A tryptophan on a strand of the target, a YcfA family protein from the Microgenomates group, is the most distinctive residue of this site, offering a broad aromatic face and an NH that can donate a hydrogen bond. The binder is a helical miniprotein of 93 residues. All structures and changes in binding described here are computational predictions, not measurements.

Target: MPHNPPLSYRDVIKILKNLGFTPARHASGSHETWKLLRSNRWYSVTVYFHGGQNFQLPPKTLKSMIEQSGFSPEEFYSAKKKKLK

Starting binder: DDIEDEIELDNFINDMRNAYVEKKGIDPKELAKRFEKYRKRGFDFDVAGFKALKKGGVRELLRVAREELKKYPKLKKKAKRKLRRLAKRLLKQ

Computed backbone of the complex, before any changes:
């Protein structure tokens, strides 16, 4: 089984947008929650602001984000290049 | 500190709504249609989600929420405050 290749903050935001997530804006903290209603289920992905757009996410954080999204790793990574509907 | 609490709170909110949808057997097309209607009216994601569900009864939704809260013992104070605010918003309409 392939490992989850590293993704930057910018990559993750692009992926979440392509998967249909929308941001919930928070005035405080170093993170942002993205949310989706999909097939009668609600999902939330917490995204951290650790050092700007090019910051590579730690492996455990990325794994958690993919799990929170409710998509398979394959679907998640595929959304980096194109929208999934 | 507060980040992990916020993640747990979001997980709880998702769990309670997901459990309610499963219990009531809500039609996915109808849920999506109602949710999008409220989103277009400017309601934030969580409020729109609860408004889309409230046709089945706010009190029943809160009952499901109390059951799901048992899975989050460390979150009880924040979750109770969140639920109280949500109930006020939903009952005002």
């Amino acid at each position: 089984m392939p490992h989850n290749p590293p993704l930057s903050y910018r990559d993750v935001i692009k992926i979440l947008k392509n998967l249909g997530f929308t941001p919930a804006r928070h005035a405080s903290g170093s993170h942002e929650t993205w949310k989706l209603l999909r097939s009668n289920r609600w999902y939330s992905v917490t995204v951290y602001f650790h050092g700007g757009q090019n910051f590579q996410l730690p492996p455990k954080t990325l794994k958690s984000m993919i799990e929170q999204s409710g998509f398979s790793p394959e679907e998640f990574y595929s959304a980096k290049k194109k929208k999934l509907k | 500190d507060d980040i992990e609490d916020e993640i747990e709170l979001d997980n709880f909110i998702n769990d309670m709504r997901n459990a309610y949808v499963e219990k009531k057997g809500i039609d996915p097309k109808e849920l999506a249609k109602r949710f999008e209607k409220y989103r277009k009216r400017g309601f934030d994601f969580d409020v729109a989600g609860f408004k889309a569900l409230k046709k089945g009864g706010v009190r029943e939704l809160l009952r499901v929420a109390r059951e799901e809260l048992k899975k989050y013992p460390k979150l009880k104070k924040k979750a109770k405050r969140k639920l109280r605010r949500l109930a006020k918003r939903l009952l005002k309409q």

That tryptophan is the target's W42. The binder's first helix runs from the target's H31 and Y48 toward it, while the second and third helices close around it. The starting design is the current lead until a variant improves on it.

## Variant 1

The edits are I to A at position 7, V to S at position 21 and L to W at position 53. The binder's I7 rests on the target's T46, V21 on its N40 and W42, and L53 on W42.

The calculation strongly disfavors the combination, and no reliable pose emerges. Lost nonpolar packing or crowding beside W42 could each be responsible.

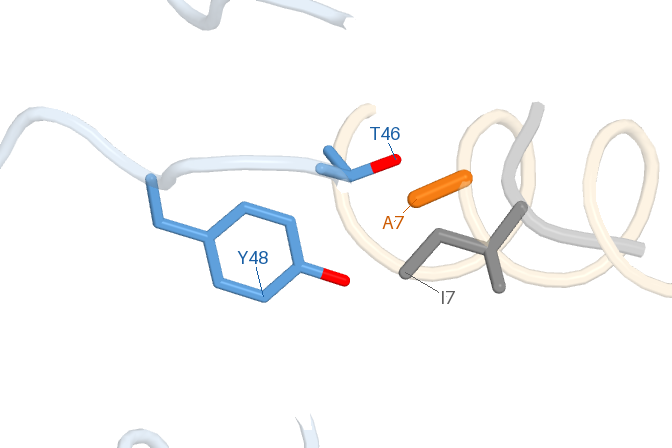
I to A at position 7 near the target's T46 and Y48, with the old side chain gray, the new one orange and target residues blue. The close-ups each come from a single predicted structure, whose polar contacts are dashed; the text goes by what most predictions agree on, which may be fewer bonds.

## Variant 2

Here the binder takes I to Y at position 7, against the target's T46, and F to Y at position 35, a second-helix site against the target's L37.

This pair is heavily disfavored and cannot be placed with confidence. Extra bulk or a poorly accommodated hydroxyl might explain it.

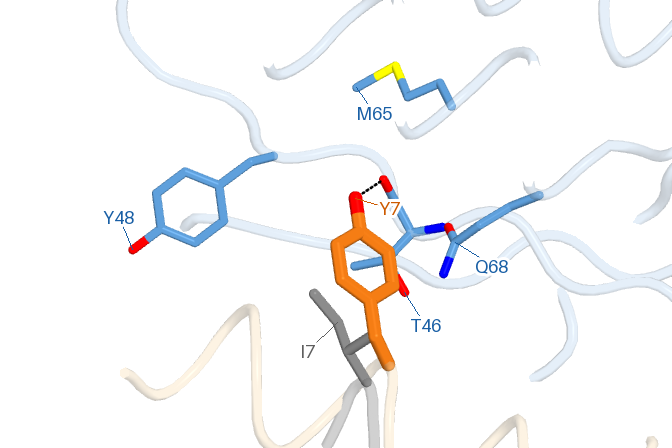
I to Y at position 7, with the target's T46, Y48, M65 and Q68.

## Variant 3

This variant combines N to S at position 14, N to K at position 18 and L to R at position 31. The binder's N14 hydrogen-bonds to the target's S44, and N18 to the backbone of its W42. L31 lies against the target's L37, N40 and W42.

The result is strongly disfavored, with no dependable pose. Losing the amides may matter, as may adding positive charge near the target's R41.

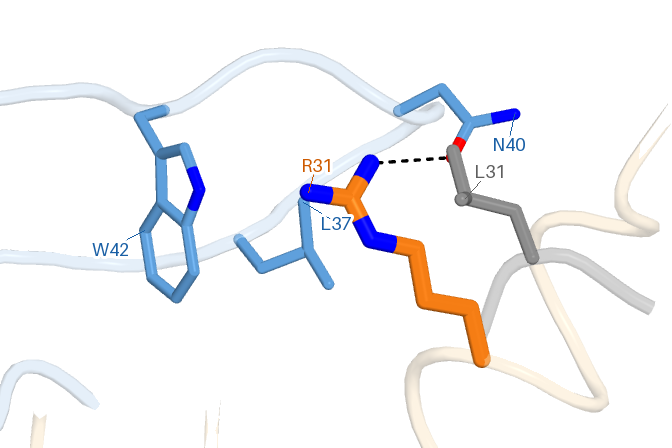
L to R at position 31, with the target's L37, N40 and W42.

## Variant 4

The first helix receives E to A at position 6, D to K at position 10 and N to K at position 14. The old side chains hydrogen-bond to the target's H31, T33 and S44 respectively, and the binder's D10 also pairs with the target's K35.

The calculation disfavors this by a wide margin and leaves the pose uncertain. The new lysines may be repelled by the target's K35.

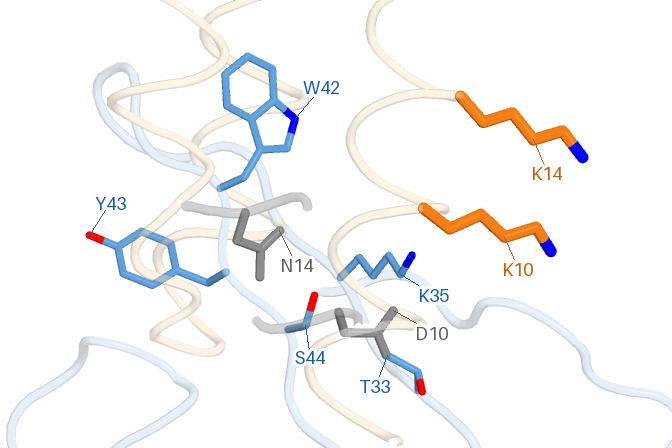
D to K at position 10 and N to K at position 14, overlaid on the earlier pose with the target's T33, K35, W42 and S44.

## Variant 5

The edits are I to V at position 3, L to F at position 31 and F to K at position 45. The binder's I3 touches the target's H31 and Y48, L31 adjoins its W42, and F45, in the third helix, covers its K35, L36 and W42.

Strongly disfavored, the variant has no trustworthy pose. Lysine beside the target's K35 is one suspect among these edits.

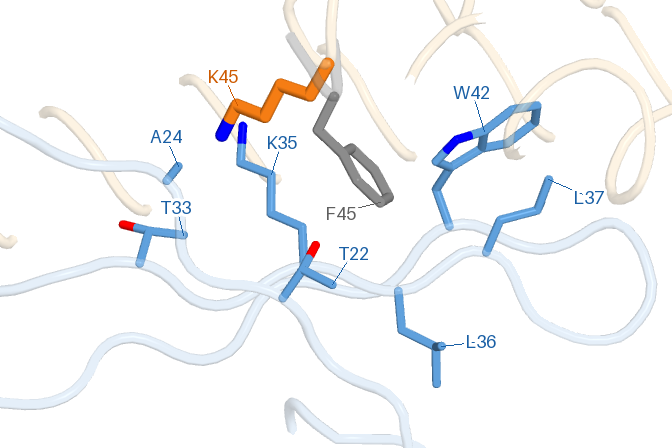
F to K at position 45, overlaid on the earlier pose with the target's K35, L36 and W42.

## Variant 6

The only edit is L to Y at position 53, where the third helix meets the target's W42.

It is disfavored, and the pose becomes unreliable. Since tryptophan here also belongs to a disfavored variant, there may be too little room for a large ring.

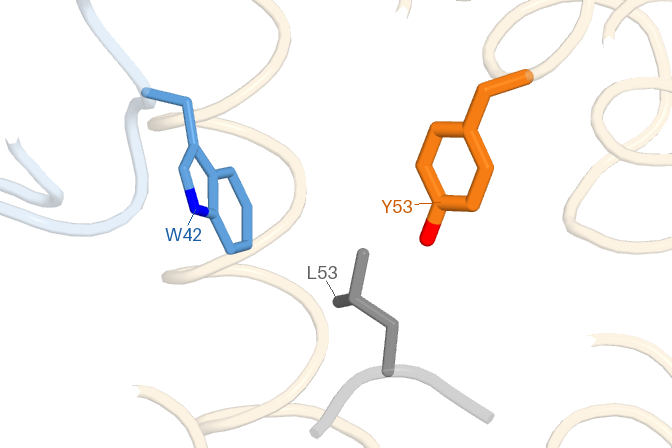
L to Y at position 53, overlaid on the earlier pose beside the target's W42.

## Variant 7

The third helix takes F to A at position 45, removing the ring against the target's K35, L36 and W42, and F to L at position 50, which has no stable target contact.

The calculation is about indifferent, and the current lead stays. The binder shifts: A45 meets the target's A24, and the first helix trades contacts with the target's H31 and K35 for its K60, T61 and S64. The gains seem to offset the losses.

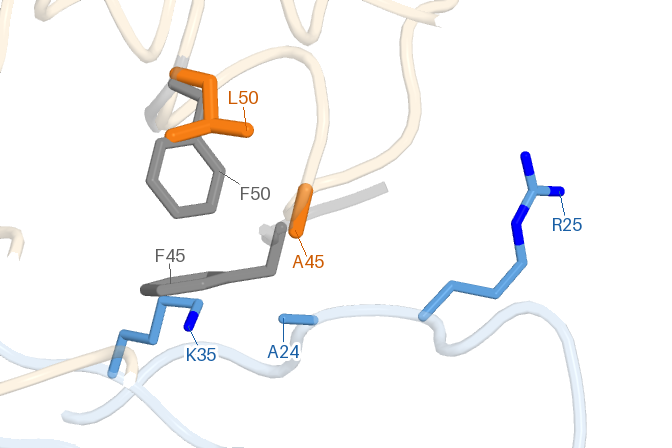
F to A at position 45 and F to L at position 50, with the old binder overlaid on the new pose near the target's A24, R25 and K35.

## Variant 8

The edit is R to E at position 89, a fifth-helix site with no lasting target contact.

The prediction hardly moves, so the edit is dropped. The glutamate makes no steady contact either, which probably explains the tolerance.

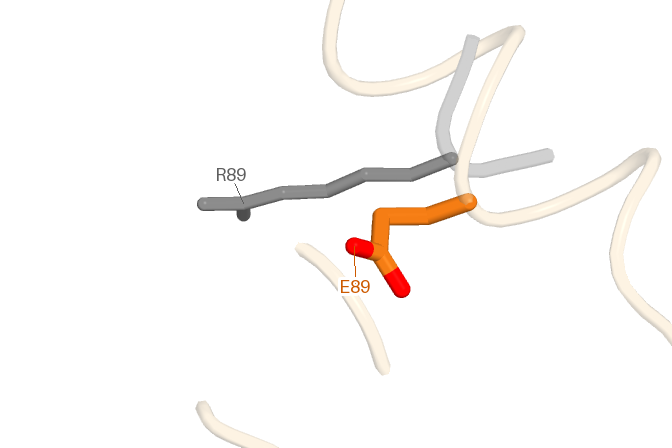
R to E at position 89, with no target residue near enough to draw.

## Variant 9

This variant has E to V at position 6, V to E at position 21 and R to F at position 39. The binder's E6 hydrogen-bonds to the target's H31, V21 sits on its N40 and W42, and R39 only grazes its T22.

The set is sharply disfavored and yields no credible pose. A carboxylate against W42 could be costly, but that edit is not isolated.

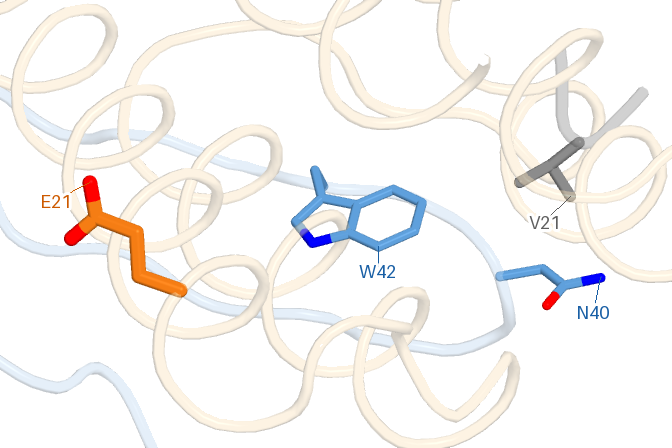
V to E at position 21, overlaid on the earlier pose with the target's N40 and W42.

## Variant 10

The edits are I to L at position 3, against the target's H31 and Y48, and D to S at position 10, which bonds to its T33 and K35.

The calculation disfavors the pair and gives no firm pose. Serine, shorter and uncharged, may not reach the aspartate's partners.

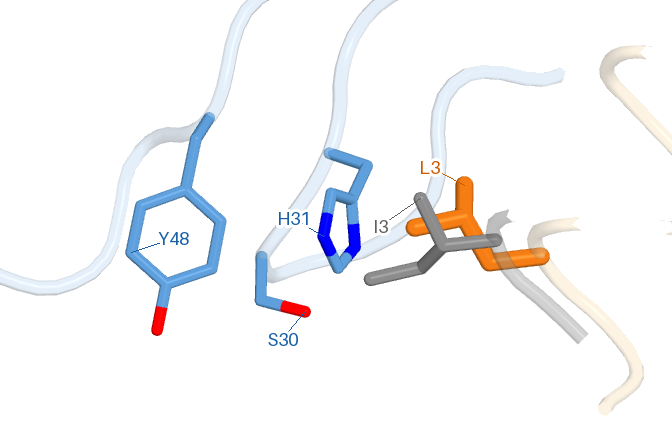
I to L at position 3, with the target's S30, H31 and Y48.

## Variant 11

F to L at position 45 replaces the ring lying on the target's K35, L36 and W42.

The variant is neither favored nor disfavored and is set aside. The leucine touches the target's T22, P23, A24 and K35, while the binder's D10 gives up K35 and bonds to the target's T46. The ring appears dispensable.

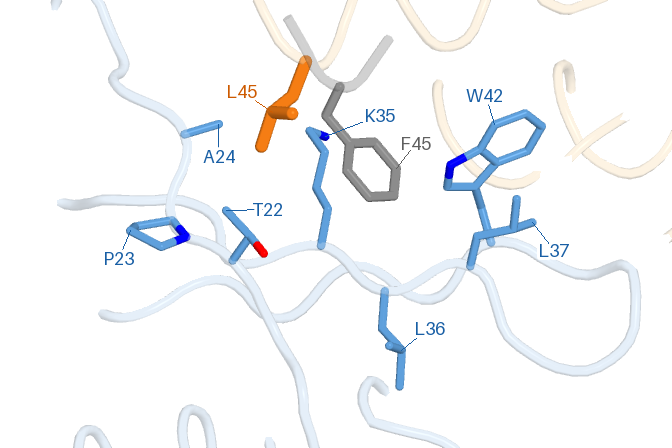
F to L at position 45, with the target's T22, P23, A24, K35 and W42.

## Variant 12

I to L at position 3 now comes alone, at the contact with the target's H31 and Y48.

It comes out about level with the current lead, which stays. Leucine keeps the same partners, pointing to the loss of the binder's D10 as the likely problem in variant 10.

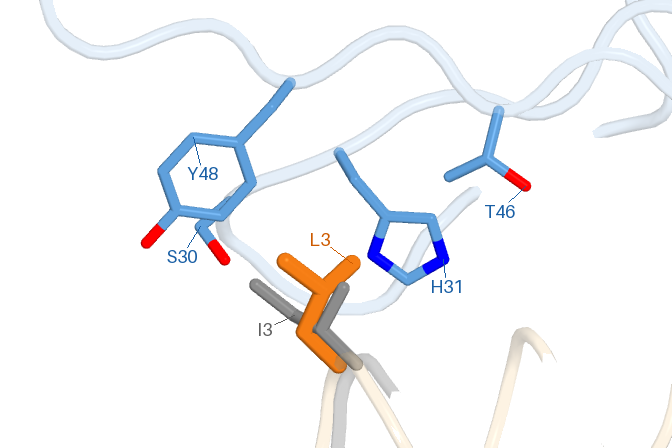
I to L at position 3, with the target's H31, T46 and Y48.

## Variant 13

The edits are E to Y at position 6, N to F at position 14 and D to Y at position 46. The old residues bond to the target's H31, S44 and K35 respectively.

This is strongly disfavored, and the binder's placement is unresolved. Bulky rings may fit poorly where smaller polar groups sat.

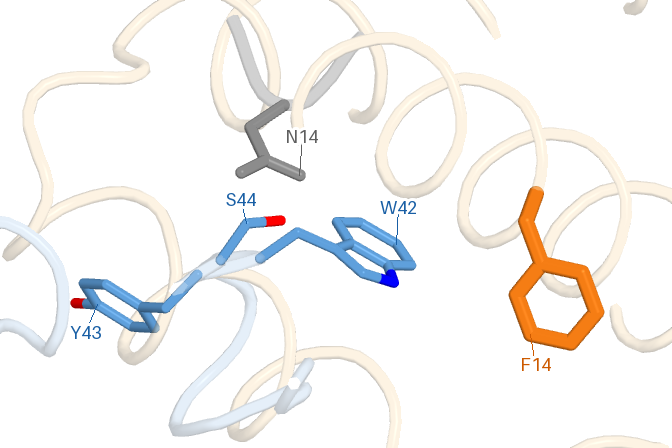
N to F at position 14, overlaid on the earlier pose with the target's W42, Y43 and S44.

## Variant 14

R to M at position 17 changes a first-helix residue lying on the target's W42.

The calculation favors it, and it becomes the current lead. Methionine still packs on W42, but the pose shifts. The binder's D10 leaves the target's K35 and bonds to its T46, and the binder's N11 bonds to the target's Q68. An uncharged side chain plausibly suits a tryptophan with K35 nearby.

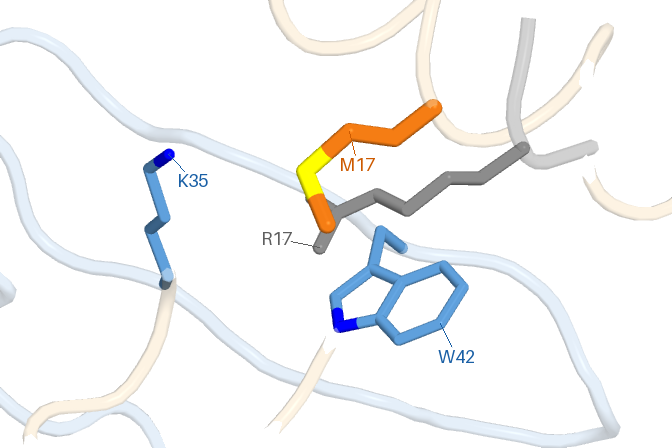
R to M at position 17, with the target's K35 and W42.

## Variant 15

The edits are E to R at position 6, which bonds to the target's H31, and M to Y at position 17 and L to N at position 31, both on its W42.

This combination is favored, and all three edits pass into the current lead. The binder's R6 keeps the H31 bond and reaches the target's T46, Y17 packs on W42, and N31 hydrogen-bonds to it. The pose shifts, letting the binder's E4 bond to the target's T61. Ring packing plus a polar partner may suit the tryptophan, though individual credit is unclear.

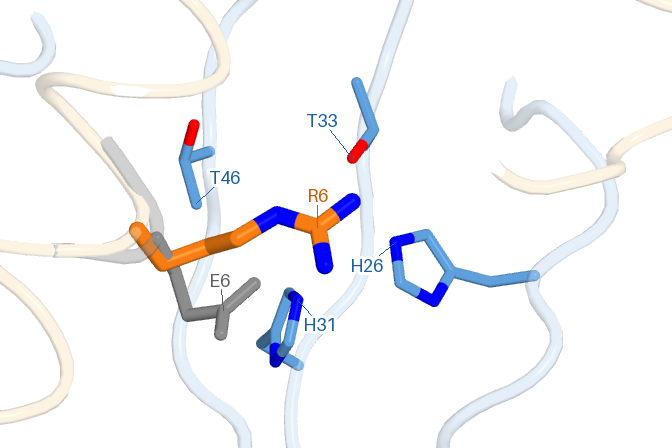
E to R at position 6, with the target's H26, H31, T33 and T46.

## Variant 16

R to E at position 6 and N to L at position 31 restore the original residues, replacing those bonded to the target's H31 and W42.

The reversal is disfavored. The binder's E6 merely packs on H31, L31 scarcely reaches W42, and E4 loses the target's T61, although the binder's D46 pairs with the target's K35. At least one of the reversed edits therefore seems to contribute.

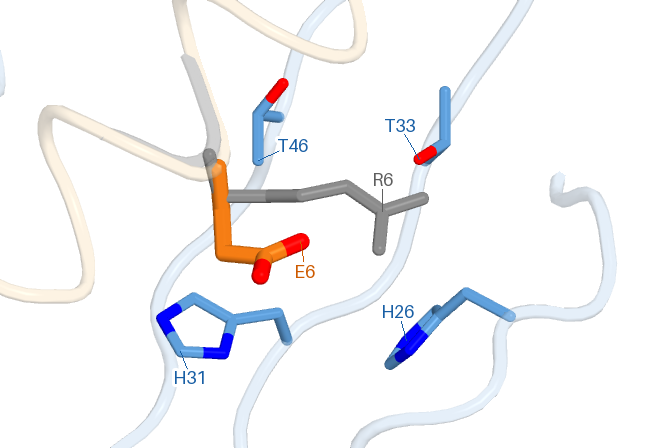
R to E at position 6, with the target's H26, H31, T33 and T46.

## Variant 17

The edits are Y to G at position 17 and F to M at position 35. Both rings touch the target's W42, and the binder's F35 also touches the target's K35.

The calculation weighs heavily against this. Neither replacement holds a target contact, and the binder's R6 loses its bond to the target's H31. Uncovering W42 is a likely cost, and glycine may also loosen the helix.

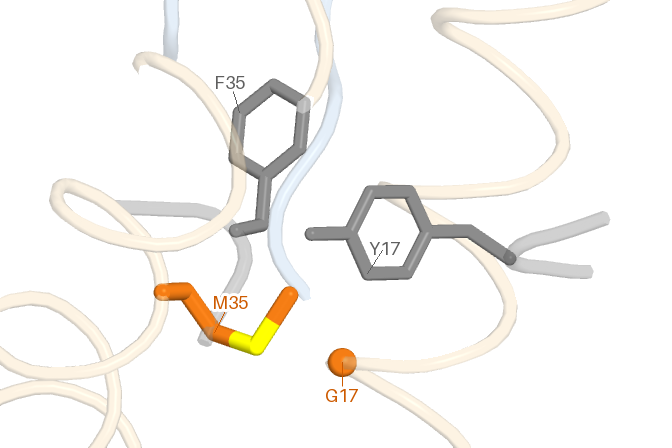
Y to G at position 17 and F to M at position 35, with the old binder overlaid on the new pose and no target residue close enough to draw.

## Variant 18

The edits are I to P at position 3, on the target's Y48 and T61, and F to A at position 45, which in the current lead has no steady target contact.

The pair is strongly favored and kept. The binder's P3 stays on Y48, while A45 packs on the target's A24 and H26 and forms a backbone-to-backbone hydrogen bond with its R25. The binder's D44 bonds to the backbone of the target's A27, though R6 loses its H31 bond. Alanine probably lets the backbones approach. It brought no net gain in variant 7, so the benefit may depend on the proline or on earlier edits.

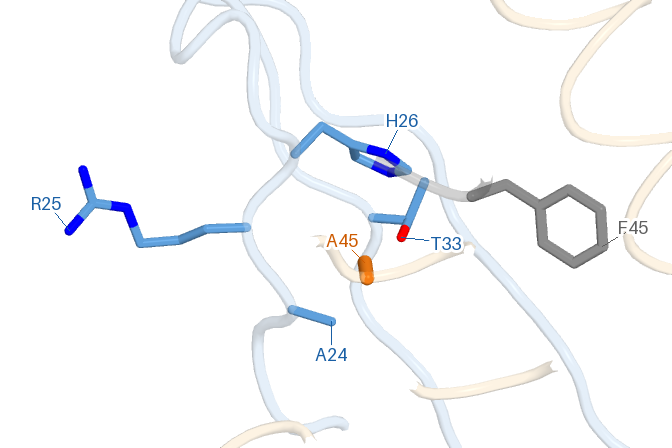
F to A at position 45, with the old binder overlaid on the new pose beside the target's A24, R25, H26 and T33.

## What the target wants

Variant 18 is the best design overall, strongly favored over the start and with a confidently predicted interface. It carries P3, R6, Y17, N31 and A45.

Final binder: DDPEDRIELDNFINDMYNAYVEKKGIDPKENAKRFEKYRKRGFDADVAGFKALKKGGVRELLRVAREELKKYPKLKKKAKRKLRRLAKRLLKQ

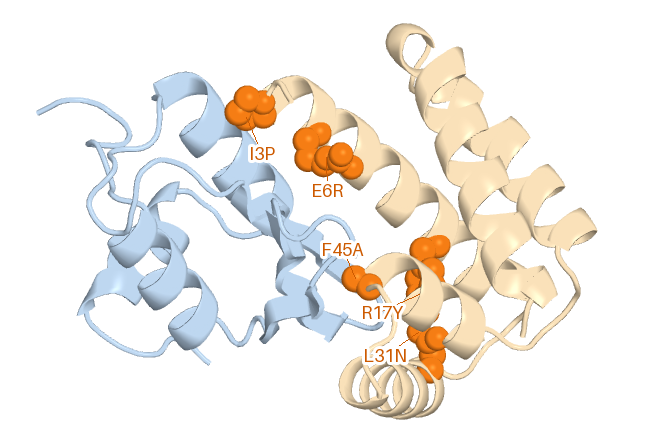
The final complex, with the target pale blue, the binder pale orange and side chains that differ from the start as orange spheres.

The predictions favor surrounding the target's W42 with packing and hydrogen bonds. That means a sizeable uncharged residue at binder position 17, asparagines at 14 and 18 for the W42 backbone, and, in the best design, an asparagine at 31.

Along the first helix, the preferred design sets the binder's R6, I7 and D10 against the target's T46, with the aspartate supplying a hydrogen bond. The binder's E4 bonds to the target's T61 and S64, N11 to its Q68, and D15 pairs with its R41. A small residue at binder position 45, alongside proline at 3, accompanies backbone contact with the target's A24 to A27 stretch. Salt bridges to the target's K35 appear expendable.

The predictions argue against a large ring at binder position 53, serine or lysine at 10, and removing the rings at 17 and 35 together. Replacing the binder's I7, N14 or V21 also looks risky, although those edits were only tried in combination.